# Substitutions in a minibinder against a PWI domain-containing protein

Our target was a PWI domain-containing protein from Acanthomorphata.

Target sequence: MADLEQWVKDRLHDILGLSDRHVAQFIIGTARKSSSQQDFVSRLKQTGTIDIDQNVVAFAEELYEKVST

Starting binder sequence: SLEEVRRRIEEIRREIEEVRREVRRGRAMRVIRRRARRIVREGRRTIDELDPDDEEGRELIYEINMLLLGLVLLVMAANN

This is the structural model for those sequences.
Amino acid sequence: MADLEQWVKDRLHDILGLSDRHVAQFIIGTARKSSSQQDFVSRLKQTGTIDIDQNVVAFAEELYEKVST
Amino acid sequence: SLEEVRRRIEEIRREIEEVRREVRRGRAMRVIRRRARRIVREGRRTIDELDPDDEEGRELIYEINMLLLGLVLLVMAANN
């Protein structure tokens, strides 16, 4: 759990230059509630802010795999 | 008040749309990230004012979290 949250926070730092515990915990929780990798990607699409690109999909797949251990 | 929080949520929505527009125009990434950080901080402050034990508070917290997540994904896509 702590390693996973830190991994997400590091990605947020790479993206924004800001680590935010709340966003990290929220995306982890969203992944955990998902029934499959495709379901997780679908939930991310529901945020409505972008067309999902390859980088977002790769991130989602890696996070979902880590949550599924 | 909850009405004031809803007004702040609508402002956050508008700010995220402006970031999306700037990404489409090819604005410098340092500007996009700076605006995104400001929005995240505002969203966090708004969440901190809400009561997570209150049903309506939880609904608004969820809504803000979804907006902030969408913003992060937008910046991730822009950043390659």

Every structure and outcome here was predicted computationally, and none was checked by experiment.

## Helices 2 and 3 along the hydrophobic surface

The first mutant was L73I+M76L, and its affinity was estimated to be lower than that of the starting design, our baseline. On binder helix 3, I73 kept target L44 and added F59, while L76 traded target V56 for R11. Both substitutions preserved hydrophobic character, so the difficulty may have been shape.

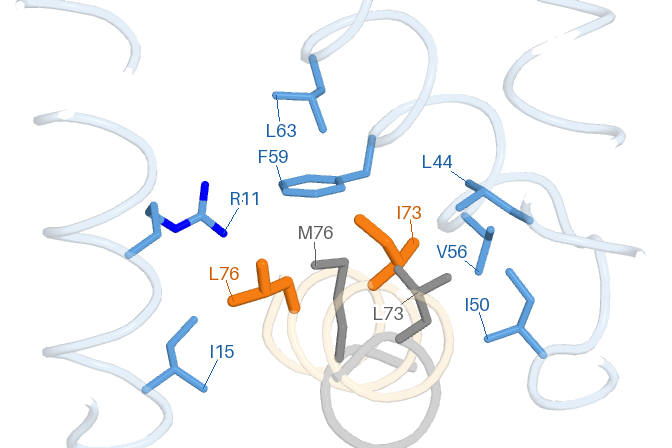
L73I+M76L, with old side chains in gray, new ones in orange, and target residues including I15, L44, V56 and F59 in blue. In every panel, a dashed line is a polar contact in that particular model; a bond that most other predictions lack is treated as absent in the text.

R33F+L74F, placed in the baseline, seemed unfavorable to predicted binding. On binder helix 2, F33 lay against target I15 and L16 as the arginine had, and position 74 still only grazed the target. Binder V75 lost target I15, but the contacts offered little other explanation.

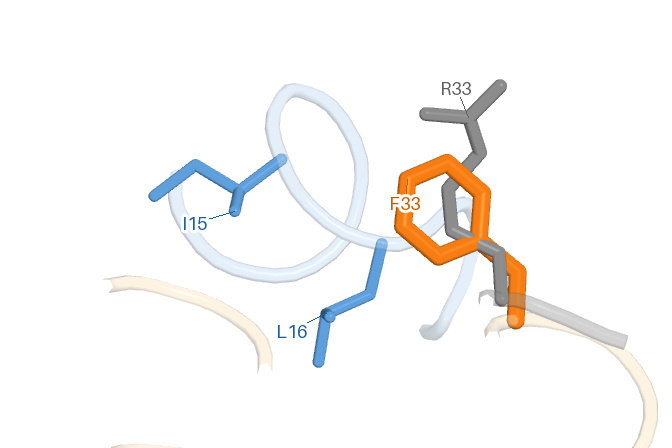
R33F beside target I15 and L16.

Under R37I+L69A, the interface was predicted to become much weaker. Binder I37 still met target L16 and L18 but could not replace arginine's hydrogen bond to the L16 backbone. Binder L69 had reached target F26, I27, L44 and T47, whereas alanine reached only F26. Either loss could have been costly.

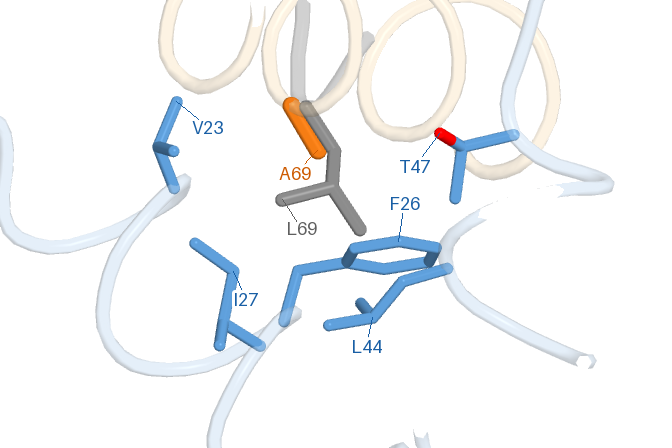
L69A with target F26, I27, L44 and T47.

Judged against the baseline, the N65L+M66Q mutant's predicted hold was firmer. On binder helix 3, N65 had met only target F26, and leucine extended to H22 and V23 as well. Binder Q66 kept target F26 but gave up T47. A nonpolar side chain at 65 plausibly suited this largely greasy patch. Both substitutions entered the baseline.

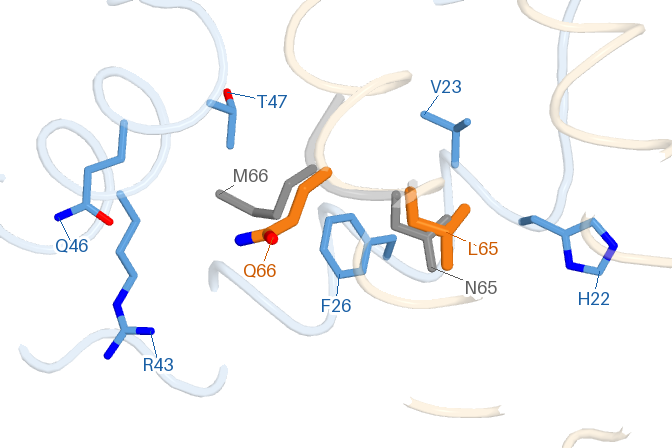
N65L+M66Q with target H22, V23, F26 and T47.

## Around the target's L18 loop

The R33K+R44K mutant's affinity was estimated to be below the new baseline's. On binder helix 2, R33 had hydrogen-bonded to the target's I15 backbone, while R44 had bonded to the target's S19 backbone and formed a salt bridge with D20. The lysines merely brushed the surface. Positive charge alone apparently could not replace arginine's reach and hydrogen-bonding geometry.

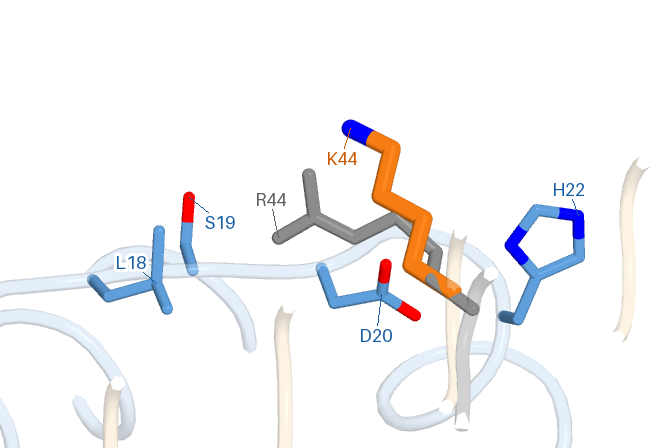
R44K near target S19, D20 and H22.

G57T+V72Y appeared, in the predictions, to favor binding. Binder position 57 made no lasting target contact before or after. Farther along helix 3, V72 had reached only target L12, but tyrosine spread across L12, I15, L16 and V23 and hydrogen-bonded to the target's L18 backbone. Its ring and hydroxyl probably suited a hydrophobic site edged by exposed backbone. The pair was carried forward.

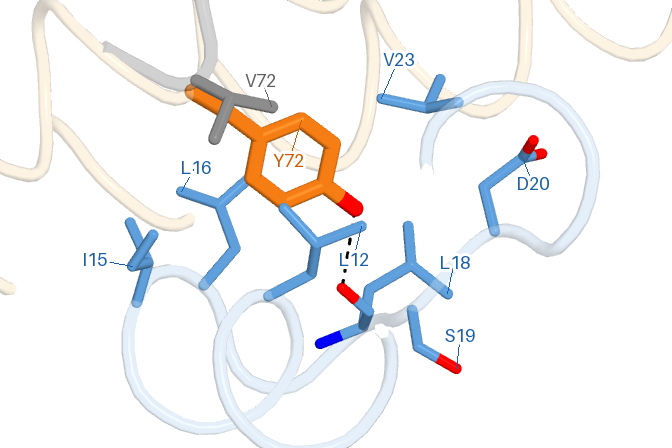
V72Y among target L12, I15, L16, L18 and V23.

## The polar rim and the neighboring core

With M29R+R44S+N80S, the interface was expected to grow stronger. Binder position 29 stayed free of steady target contact. Binder S44 gave up arginine's salt bridge and backbone bond but hydrogen-bonded to target D20. At the binder's tail, S80 kept a hydrogen bond to target N55 and added one to D53. Small hydroxyl groups may have fitted these polar edges well, though no substitution was tested alone. All three joined the baseline.

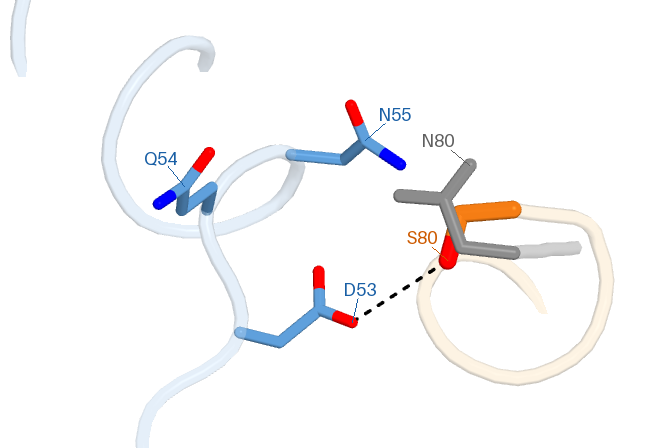
N80S beside target D53, Q54 and N55.

Compared with that baseline, the R33M+R37G+L73F mutant's modelled hold was looser. Binder F73 extended beyond target L44 to I50, V56 and F59. However, replacing the helix 2 arginines removed their hydrogen bonds to the target backbone at D14, I15 and L16, and glycine may also have destabilized the helix. Any benefit from the larger ring was apparently too small to compensate.

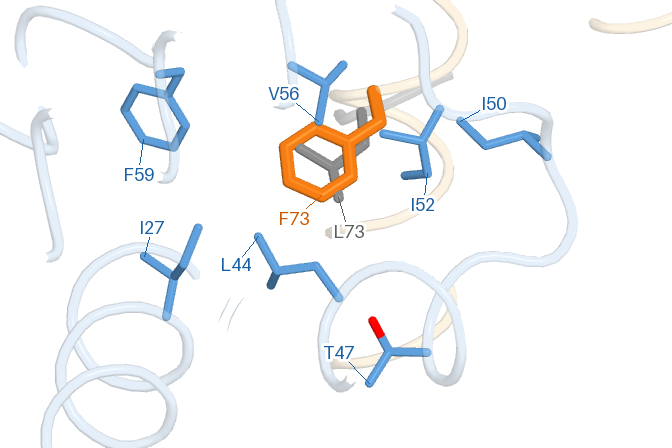
L73F among target L44, I50, V56 and F59.

## Helix 2 and the target backbone

For R33M+R37D+D48E, estimated affinity fell far below the baseline's. Binder E48 preserved the salt bridge to target R21 and the hydrogen bond to H22, but the backbone bonds from binder positions 33 and 37 vanished again. A target helix ends here, and such ends expose carbonyl oxygens, so the negative aspartate was probably a poor neighbor.

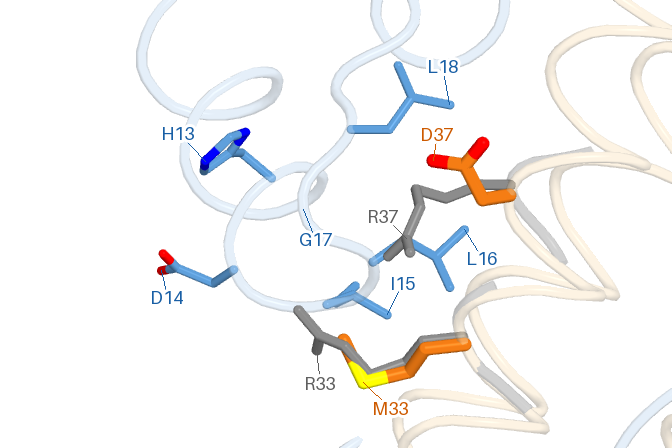
R33M+R37D along target D14, I15, L16 and L18.

Introducing R33E+V40L seemed to work against predicted binding. Binder L40 touched target L18 and D20, just as valine had. Binder E33 still rested on target L16 but lost arginine's backbone bonds, and binder N79 lost its bond to target I15. This again suggested that the target's helix end preferred hydrogen-bond donors.

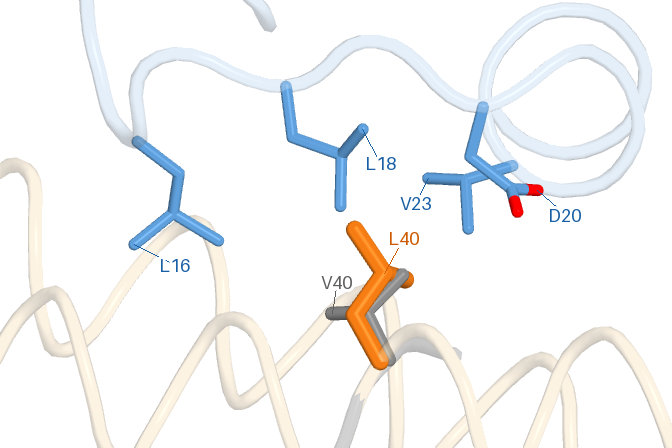
V40L near target L18 and D20.

Under A36M+V40N+N79M, the computed interface became weaker. Binder M36 added contact with target L18, and N40 kept valine's partners. On binder helix 3, M79 leaned on target L16 instead of bonding to the I15 backbone. Notice that binder R33, though unchanged, lost its grip on target D14, I15 and L16. The methionines may have crowded it out.

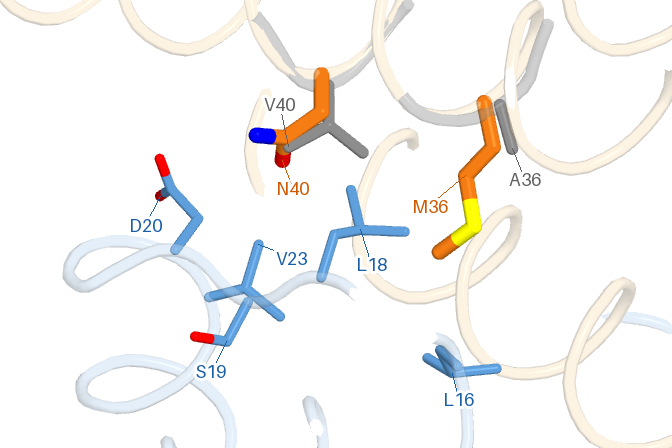
A36M+V40N with target L16, L18 and D20.

## Helix 3 and the center of the interface

Against the baseline, the A36T+Y72K mutant's hold was predicted to be far looser. Binder T36 lost alanine's contact with target L16. Binder K72 retained only target V23, giving up L12, I15, L16 and the L18 backbone bond. A flexible, charged side chain was presumably ill suited to the hydrophobic site the ring had filled.

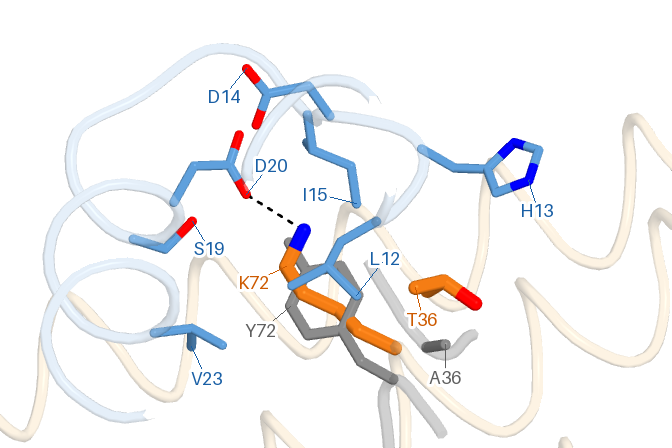
A36T+Y72K with target L12, I15 and V23.

The Y72V+S80N mutant's estimated affinity was lower than the baseline's. Both substitutions restored starting residues: binder V72 again reached only target L12, and binder N80 kept target N55 but lost the bond to D53. That supported the earlier readings of tyrosine and serine without separating their contributions.

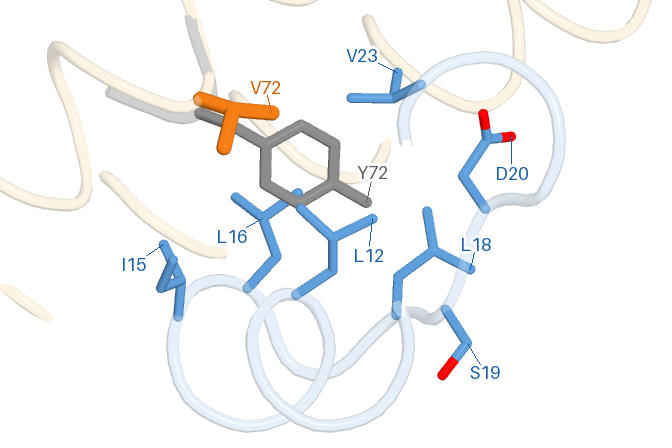
Y72V among target L12, I15, L16, L18 and V23.

R37P+L69Y+L74Q, placed in the baseline, looked strongly unfavorable to predicted binding. This mutant could not be positioned reliably on the target, so there were no new contacts to interpret. Proline may have disrupted binder helix 2, and tyrosine may have been too bulky where binder L69 had nestled against target V23, F26, I27 and T47.

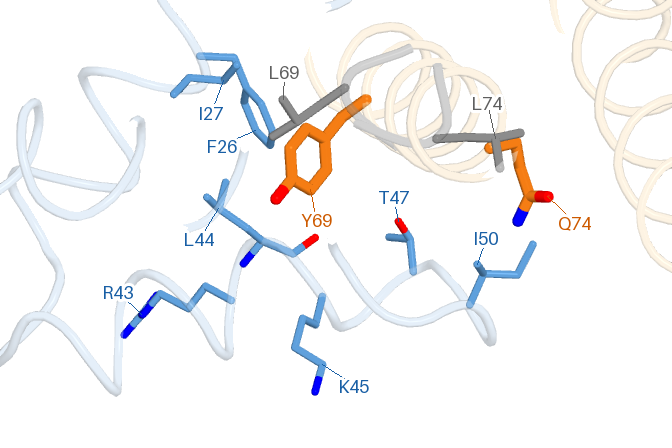
L69Y+L74Q with target F26, I27, T47 and I50.

Under R37K+L68A+L73E, the interface was expected to weaken greatly. Binder K37 lost both contact and backbone bonding with target L16, and binder A68 scarcely reached target V23. Binder E73 left target L44 for G48 and I50. Shrinking one core leucine and putting a charge in place of another likely compounded the lost bond.

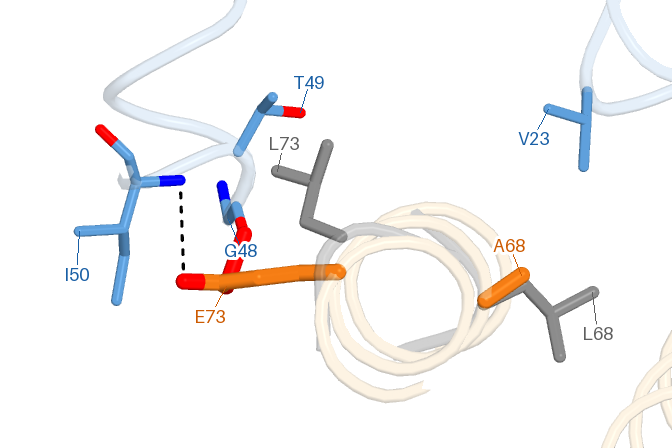
L68A+L73E near target V23, G48 and I50, with the old binder overlaid on the new pose.

Judged against the baseline, the R33S+R37K+L69I mutant's computed hold was looser. Binder S33 only skimmed target L16, and binder K37 touched target L16 and L18, but neither bonded to the backbone. Binder I69 kept target F26, I27 and T47 while losing V23. The missing hydrogen bonds were a plausible cause, though the altered branching could also have mattered.

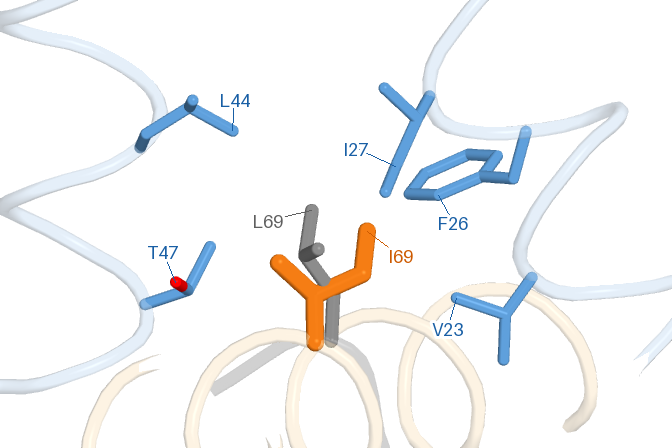
L69I with target V23, F26, I27 and T47.

## The whole interface

The best design combined M29R+R44S+G57T+N65L+M66Q+V72Y+N80S. It was predicted to bind far better than the starting design, with a confidently modelled interface.

Final binder sequence: SLEEVRRRIEEIRREIEEVRREVRRGRARRVIRRRARRIVREGSRTIDELDPDDEETRELIYEILQLLLGLYLLVMAANS

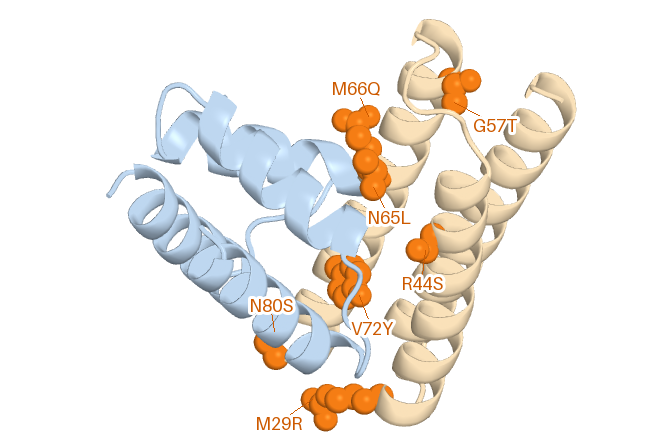
The final complex, with the target in pale blue, the binder in pale orange, and side chains that differ from the start as orange spheres.

So what did this target want from a binder? The predictions favored a hydrophobic face on binder helix 3: leucines at 65, 68 and 69 over the target's V23 and F26 patch, L73 against target L44, and M76 against target I15, V56 and F59. At binder position 72 they favored tyrosine, which joined broad nonpolar contact to a hydrogen bond with the target's L18 backbone.

Around that core, they favored hydrogen-bond donors. Binder R33, R37 and N79 engaged the target backbone from D14 to L16, and every mutant replacing either arginine fared worse, although each carried other substitutions too. Binder serines at 44 and 80 met target D20 and the D53 and N55 edge, respectively, while binder D48 paired with target R21.

As far as combined substitutions could show, the predictions argued against shrinking the core leucines, placing charges at binder positions 72 or 73, crowding binder R33, or exchanging the arginines at 33 and 37 for anything tried, even lysine.